The target is a Type I restriction enzyme R protein N-terminal domain-containing protein from Agaricomycetes.

Target sequence, possibly a single domain: MPWSQKVIRSFQAIPQNPLEKEFYGPYNKLLHTLFPAGSDFMVVPQYMKAPNAGAADFIFMFEVQVERKTVFVLEIKPSSTDLVYAGRCPLPTLYGVCAVGTQLCFYALDTGDQNAYIMPLAIPRHPTRITDTVPASRWSHHVLDTGEAKLLAVVDEIKQGCSVL

Starting nanobody, with both chains numbered sequentially: QVQLVESGGGVVQPGRSLRLSCAASGFTVSESSMGWYRQAPGKQRELVAYIVIFGILTGYADSVKGRFTISRDNSKNTMYLQMNSLKPEDTAVYYCARYILGPRDPDYWGQGTQVTVSS

The predicted pose of the binder on its target:
Amino acid sequence: MPWSQKVIRSFQAIPQNPLEKEFYGPYNKLLHTLFPAGSDFMVVPQYMKAPNAGAADFIFMFEVQVERKTVFVLEIKPSSTDLVYAGRCPLPTLYGVCAVGTQLCFYALDTGDQNAYIMPLAIPRHPTRITDTVPASRWSHHVLDTGEAKLLAVVDEIKQGCSVL
Amino acid sequence: QVQLVESGGGVVQPGRSLRLSCAASGFTVSESSMGWYRQAPGKQRELVAYIVIFGILTGYADSVKGRFTISRDNSKNTMYLQMNSLKPEDTAVYYCARYILGPRDPDYWGQGTQVTVSS
Repeated sequence: MPWSQKVIRSFQAIPQNPLEKEFYGPYNKLLHTLFPAGSDFMVVPQYMKAPNAGAADFIFMFEVQVERKTVFVLEIKPSSTDLVYAGRCPLPTLYGVCAVGTQLCFYALDTGDQNAYIMPLAIPRHPTRITDTVPASRWSHHVLDTGEAKLLAVVDEIKQGCSVL
Repeated sequence: QVQLVESGGGVVQPGRSLRLSCAASGFTVSESSMGWYRQAPGKQRELVAYIVIFGILTGYADSVKGRFTISRDNSKNTMYLQMNSLKPEDTAVYYCARYILGPRDPDYWGQGTQVTVSS
């Protein structure tokens, strides 16, 4: 199903050279399309300190929850750190998406393996050289194009998994 | 109607390779979580490898890591298991399956294909 015109227009209204926060509204609107207010899902905005950062580096994300347990995460800013929600997810796979502007990268974690890492792994910074930790080859799915089909499929799997809990 | 049909099994010598195929109908493999399983005579069916939607995550049983590779061809709606460096211990009936609740609880199974590794 394509996005509604209201969702599409919210992304199109983002100005040139946008601030990160200018994406919060469009992604909030998109998530409430995927997880409507009348459903059992709750879309919860979060502003939190990055878990492994030594500096005051904060990330903005949306958690989607059922019965206060996380089933999906959408991060607006790339994190080089692992997500900490694996032990609380009731599904066999915790899916996530990291958005850099309108470009998406999809992530997954095996919640049944205590030693699992969120995949794909973050690109480590080189200690003395500039490292592109958000290459276009990974963030290659525009939210209004190929990202739409991938988001719908991920969300459908989450909903199917939750329906049999 | 969901159907899964395995093929590519056979008898091979130790150290050789086989590629199993799982042709799916009634659903789209790229948008589903699926796995390969095997059952040796007198043993319970065990998970061999799994792949989630869009291939974001794959996993393998310890006994096959580095030797087996799960993959799919979305244009053919088919999942594969490439089995290299085969050992007599790999002898089993191999099944593909789709799952929702987790790779240990599939909801649809194929009928299986026999793999026999012997000299």

Every structure and outcome here is a computed prediction, and none comes from a measurement.

Suppose the binder takes I100S, replacing a CDR3 isoleucine that rests against the target's Gln160. Would that be an upgrade for predicted binding? No, it is a large downgrade, and the starting design remains the baseline. The candidate cannot be placed reliably on the target, perhaps because serine is too small to cover Gln160.

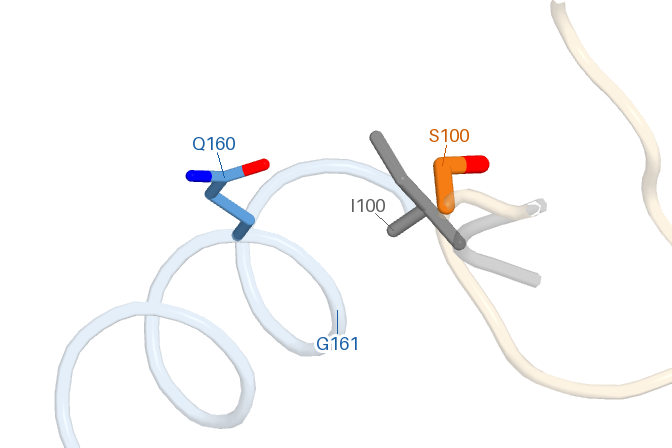
I100S is overlaid on the baseline pose, with the old side chain gray, the new one orange, and target Gln160 and Gly161 blue. In every panel, a dashed line is a polar contact in that particular model; the text follows the consensus of the predictions, so the two can differ.

The binder's Pro103, also in CDR3, only grazes target Pro92. Is a P103G candidate at least as good as the baseline? No, it is predicted to fall short, and its position on the target becomes uncertain. With so little contact to lose, the likelier cost is that glycine loosens a loop that proline stiffens.

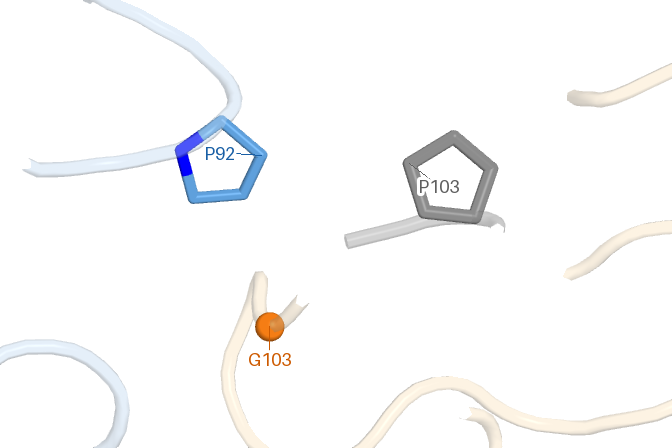
P103G is overlaid on the baseline pose beside target Pro92.

In CDR1, Ser33 hydrogen-bonds to target Glu157, while in CDR2, Ile53 lies against target Tyr95 and Val154. Is a candidate with S33H and I53V predicted to bind more strongly? No, it appears to bind far more weakly, with no dependable bound arrangement. Histidine may crowd the serine's site, or valine may leave a gap.

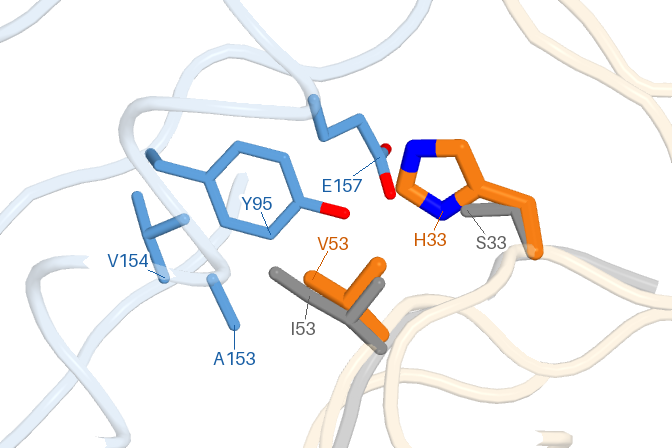
I53V and S33H are overlaid on the baseline pose near target Tyr95, Val154 and Glu157.

What is the expected effect of E31D with I53L, where binder Glu31 touches target Ala153 and binder Ile53 meets target Tyr95 and Val154? The pair is expected to enhance binding and becomes the baseline. Asp31 still touches Ala153. Leu53 keeps the old contacts, reaches target Glu157 and adds a backbone hydrogen bond to Tyr95, while its neighbor Phe54 gains target Phe106 and Val154. Leucine branches farther from the backbone than isoleucine, which may let CDR2 settle closer.

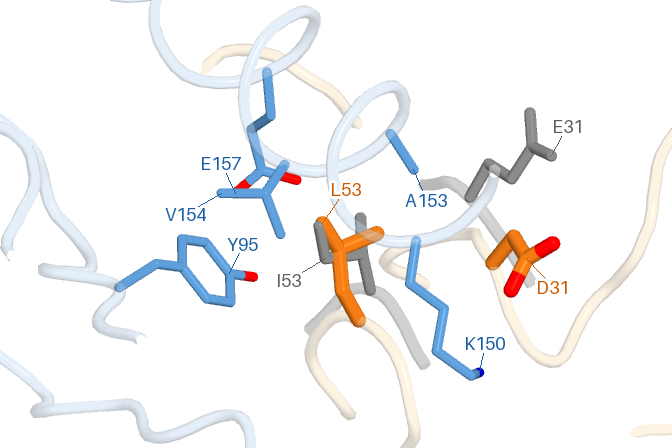
I53L and E31D are shown with target Tyr95, Lys150, Ala153, Val154 and Glu157.

Binder Ser30 brushes target Lys150, and binder Ile100 leans on target Gln160. Is S30D with I100E predicted to be affinity-enhancing, affinity-reducing or neutral? It is modelled as affinity-enhancing, and both substitutions carry forward. Asp30 forms a salt bridge with Lys150, while Glu100 keeps the Gln160 contact but sits near the like-charged target Asp156. The salt bridge plausibly outweighs that repulsion, although neither substitution is tested alone.

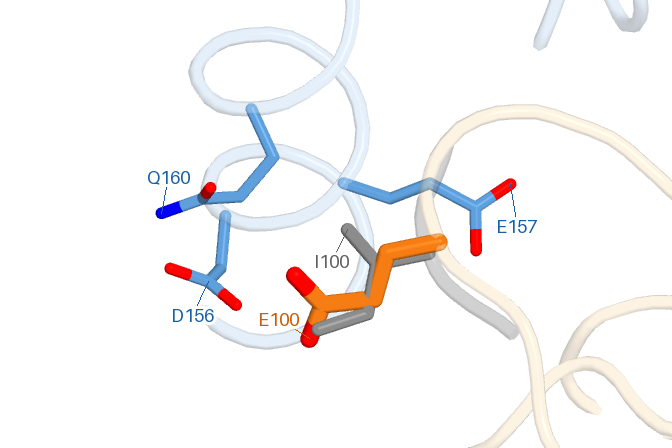
I100E is shown with target Asp156, Glu157 and Gln160.

Suppose L101K replaces the CDR3 leucine that now lies along target Gln160 and Val164. Would that be an upgrade? Yes, predicted binding improves, and Lys101 joins the baseline. It touches the same two residues, so the contacts do not explain the gain. Lysine's long hydrocarbon stem may preserve the packing while its charge offsets the acidic groups nearby.

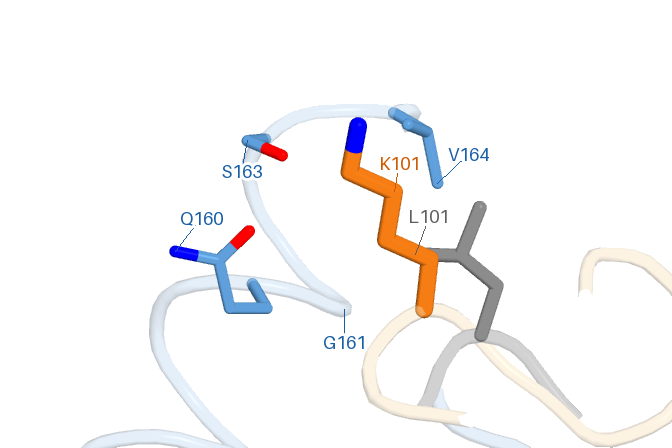
L101K is shown with target Gln160, Gly161, Ser163 and Val164.

E100D and K101A shorten two binder residues that both contact target Gln160, with Glu100 also near Asp156 and Lys101 against Val164. Does this candidate at least match the baseline? No, its predicted binding falls short. Asp100 keeps Gln160 and avoids the close approach to Asp156, but Ala101 only skims target Pro92, Glu157, Gln160 and Gly161. The lost packing may cost more than the eased repulsion returns.

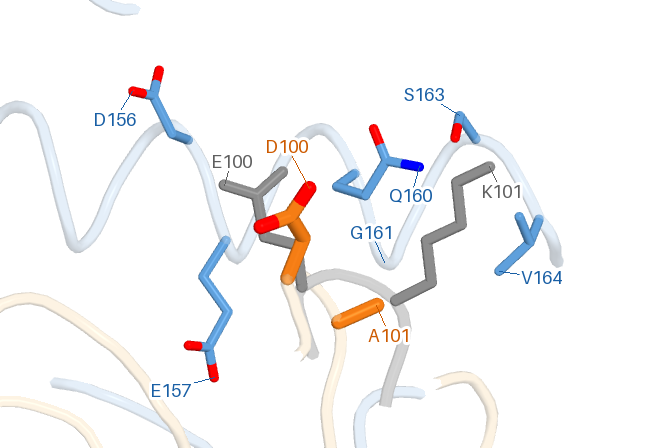
K101A and E100D are shown with target Asp156, Glu157, Gln160 and Val164.

Binder Ser33 now hydrogen-bonds to target Tyr95 and Glu157, and binder Tyr50, in CDR2, to target Asp110. Do S33R and Y50K together strengthen predicted binding? No, they appear to weaken it greatly. Arg33 forms a salt bridge with Glu157 and Lys50 forms one with Asp110, while binder Glu100 no longer sits close to Asp156. However, Asp31 loses the salt bridge it makes to target Lys150 in the baseline, and Ile56 loses target Met119. Accommodating the long side chains may shift the binder, so new charge pairs need not be a net gain.

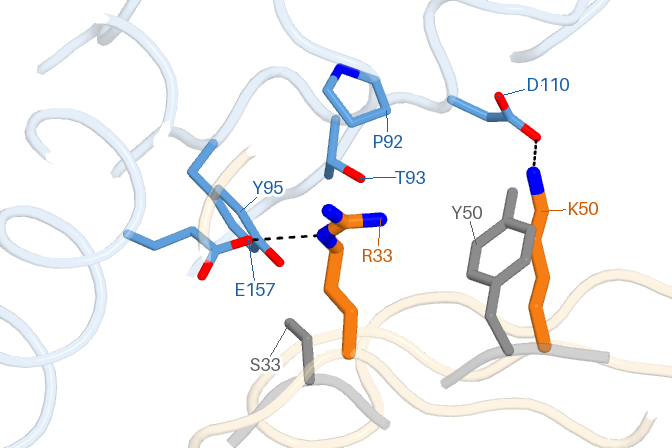
S33R and Y50K are shown with target Tyr95, Asp110 and Glu157.

What should we expect from S33E with K101S, which replace the serine bonded to target Tyr95 and Glu157 and the lysine lying on target Gln160 and Val164? Binding is expected to diminish sharply, and no trustworthy complex emerges. Glutamate would probably be repelled by Glu157, and serine offers less packing surface than lysine, but their shares of the loss cannot be separated.

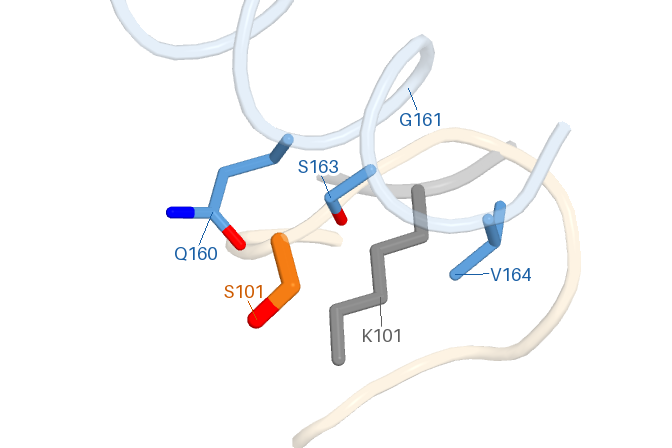
K101S is overlaid on the baseline pose near target Gln160 and Val164.

In the current baseline, binder Pro103 sits against target Pro92. Does P103G enhance affinity in this setting, reduce it or leave it alone? It greatly reduces predicted affinity, again leaving the binder without a reliable placement. A loss in two backgrounds supports the idea that proline holds CDR3 in shape, and here there is also more contact to give up.

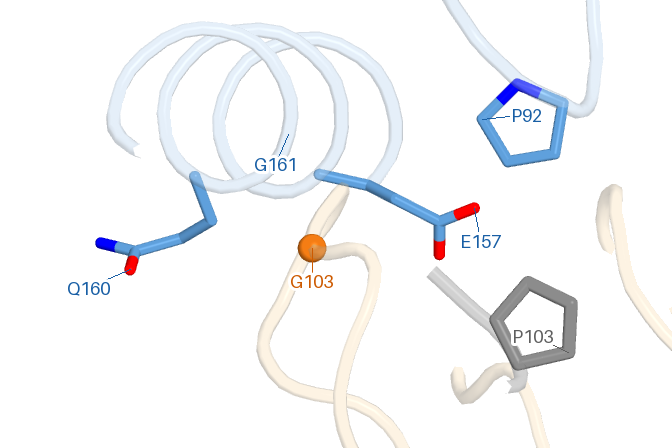
P103G is overlaid on the baseline pose near target Pro92, Glu157, Gln160 and Gly161.

Binder Leu53 makes a backbone hydrogen bond to target Tyr95 and nestles among Tyr95, Ala153, Val154 and Glu157. Would L53I be an upgrade? No, it is a large predicted downgrade. Ile53 retains all those contacts, though binder Asp31 loses its salt bridge with Lys150. The local contacts do not account for so big a drop, but isoleucine's branch beside the backbone may subtly alter how the loops sit. This lone substitution isolates a preference for leucine.

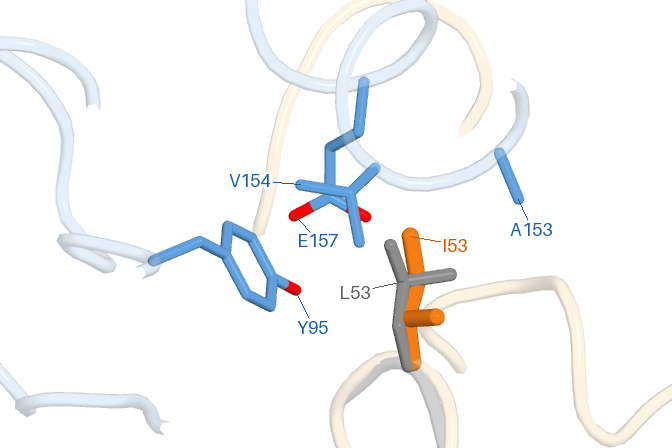
L53I is shown with target Tyr95, Ala153, Val154 and Glu157.

In CDR2, Ile56 covers target strand residues Tyr95, Phe106, Tyr107 and Ala108, plus loop residue Met119, while binder Lys101 meets Gln160 and Val164. Does I56L with K101L clear the bar set by the baseline? No, it is predicted to fall below it. Leu56 loses only Met119, and Leu101 keeps both partners. K101L is the likelier cause, since it reverses a substitution that helps on its own.

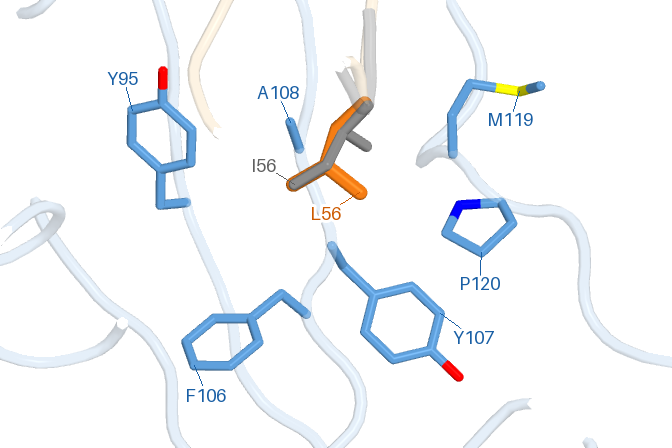
I56L is shown with target Tyr95, Phe106, Tyr107, Ala108 and Met119.

The binder's Phe54 spans target Phe106 on a strand and Lys150 and Val154 on a helix. Is F54L, combined with K101L at the Gln160 and Val164 contact, predicted to bind more tightly? No, it appears much weaker. Leu101 keeps its partners, but Leu54 loses Val154, Leu53 loses its backbone hydrogen bond, and Ile56 loses Met119. The drop exceeds that of the other K101L candidate, suggesting that the aromatic ring helps seat CDR2 as a whole.

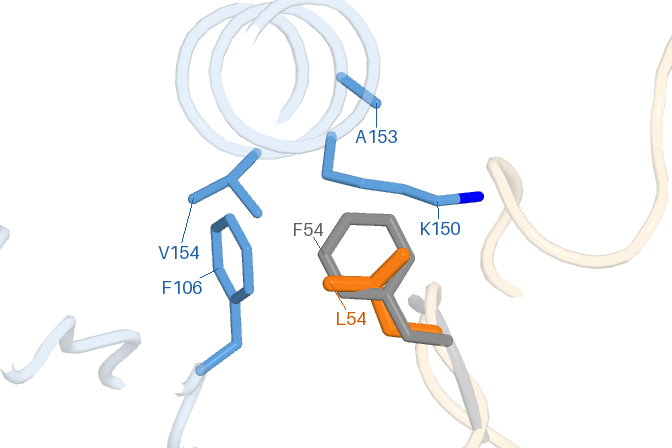
F54L is shown with target Phe106, Lys150, Ala153 and Val154.

How are D30S and I56M expected to affect binding, given that Asp30 pairs with target Lys150 and Ile56 covers the target's strand patch and Met119? Together they are expected to diminish it severely, and the model settles on no convincing complex. Serine cannot form the salt bridge, and flexible methionine may fit the patch less snugly. Either or both could be responsible.

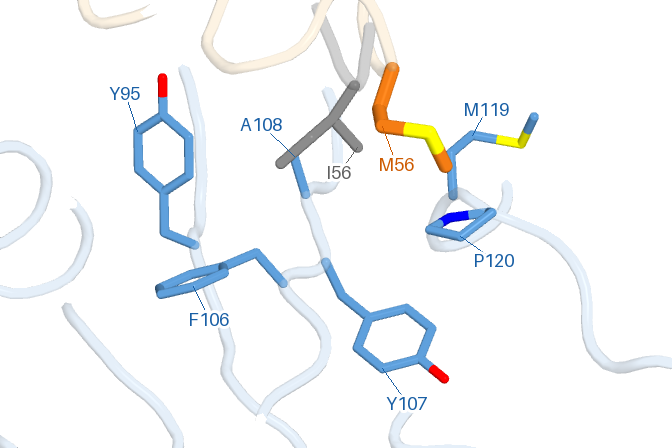
I56M is overlaid on the baseline pose near target Tyr95, Phe106, Tyr107, Ala108 and Met119.

How would you classify I56L alone, at that same contact with the strands and Met119: enhancing, reducing or neutral? Its predicted effect on affinity is about neutral, and the baseline keeps Ile56. Leu56 holds target Tyr95, Phe106, Tyr107 and Ala108 but misses Met119, so that contact seems dispensable. This also supports K101L as the source of the loss when the two are paired.

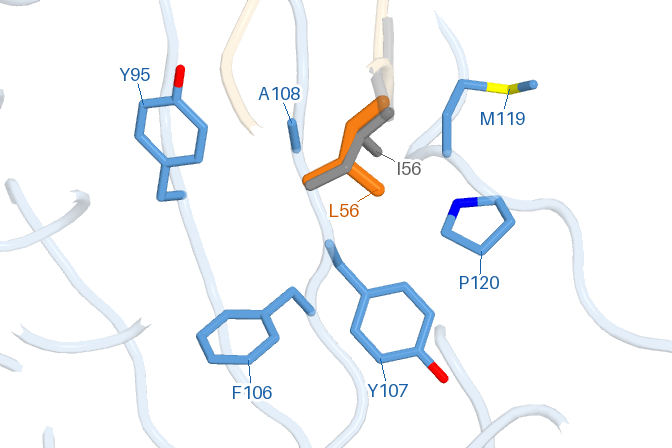
I56L is shown among target Tyr95, Phe106, Tyr107, Ala108, Met119 and Pro120.

Suppose D30E lengthens the binder residue paired with target Lys150, while I56L again alters the one on the strand patch. Would that be an upgrade? No, predicted binding is more of a wash, and neither substitution is kept. Glu30 maintains the salt bridge, and Leu56 again gives up only Met119. At position 30, charge appears to matter more than exact length.

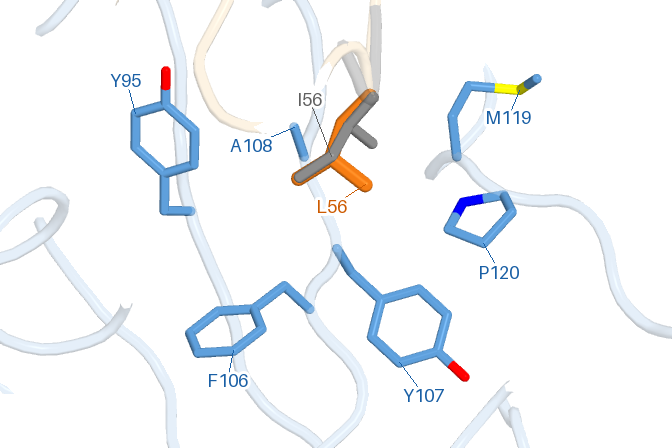
I56L is shown beside target Tyr95, Phe106, Tyr107, Ala108 and Met119.

Binder Leu53 fits between target Tyr95 and the helix bearing Val154, and binder Leu57 lies along target Ala108, Leu109 and Asp110. Does L53Y with L57F measure up to the baseline? No, it is predicted to fall far short, and it cannot be positioned with confidence. The rings may be too bulky, especially at 53, where even isoleucine is costly, though this pair cannot locate the problem.

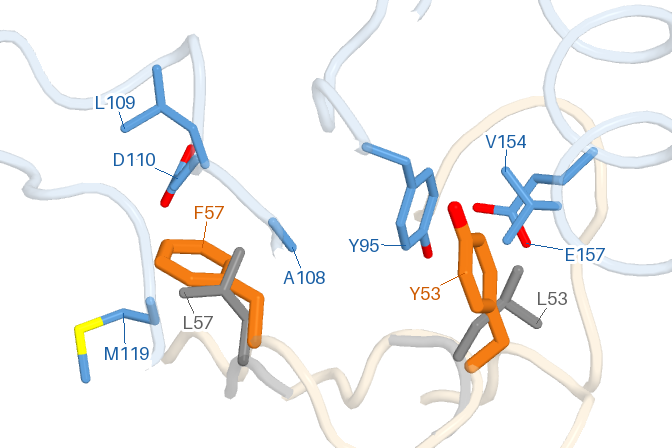
L57F and L53Y are overlaid on the baseline pose near target Tyr95, Ala108, Leu109, Asp110 and Val154.

Binder Glu100 touches target Gln160 close to the negative Asp156, and binder Lys101 rests on Gln160 and Val164. Is E100Y with K101A predicted to bind more strongly? No, it appears comparable, so the baseline stands. Tyr100 lies against both Asp156 and Gln160, while Ala101 makes only glancing contact with target Pro92, Gln160, Gly161 and Val164. Since the same alanine fares worse beside Asp100, tyrosine's broad, uncharged ring may make up for the missing lysine.

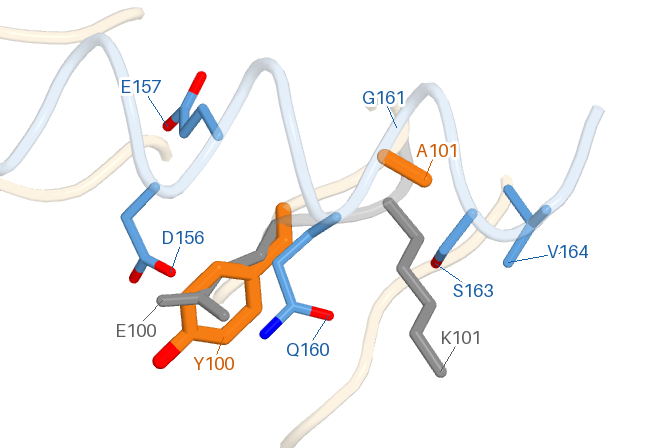
E100Y and K101A are shown with target Asp156, Gln160, Gly161 and Val164.

The best design overall carries S30D, E31D, I53L, I100E and L101K. It is predicted to bind far better than the starting nanobody, and its interface is modelled with confidence.

Its sequence is: QVQLVESGGGVVQPGRSLRLSCAASGFTVDDSSMGWYRQAPGKQRELVAYIVLFGILTGYADSVKGRFTISRDNSKNTMYLQMNSLKPEDTAVYYCARYEKGPRDPDYWGQGTQVTVSS

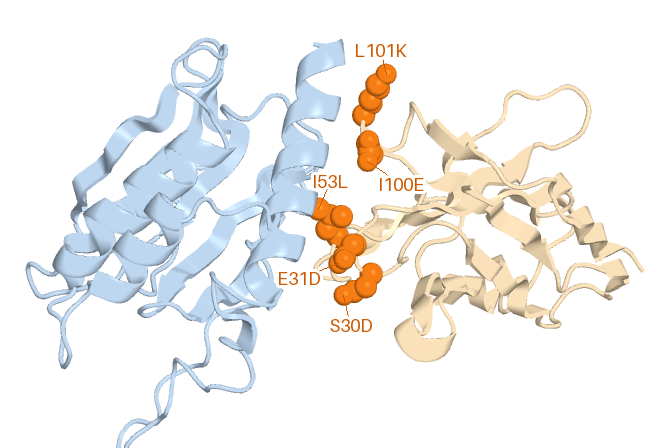
The whole complex is shown with the target pale blue, the binder pale orange, and side chains that differ from the start as orange spheres.

Against this target, the predictions favor a closely fitted hydrophobic CDR2. Binder Val52 rests on target Tyr95, Leu53 and Phe54 span the target's strands and helix, and Ile56 and Leu57 cover the strands. Position 53 strongly prefers leucine to isoleucine, whereas 56 accepts either.

Around that core, they favor an acidic residue at binder position 30, which joins Asp31 in pairing with target Lys150. They also favor keeping the small Ser33 bonded to target Tyr95 and Glu157, and Tyr50 bonded to target Asp110. In CDR3, they favor a side chain at 100 large enough to cover target Gln160, lysine over leucine at 101, and proline at 103. Alanine at 101 is tolerated alongside Tyr100.

The clearest things to avoid in the binder are isoleucine at 53, serine at 100 and glycine at 103. On the less direct evidence of paired substitutions, the predictions also discourage bulky or charged residues at 33, lysine at 50, removing the ring at 54, adding rings at 53 and 57, and combining serine at 30 with methionine at 56.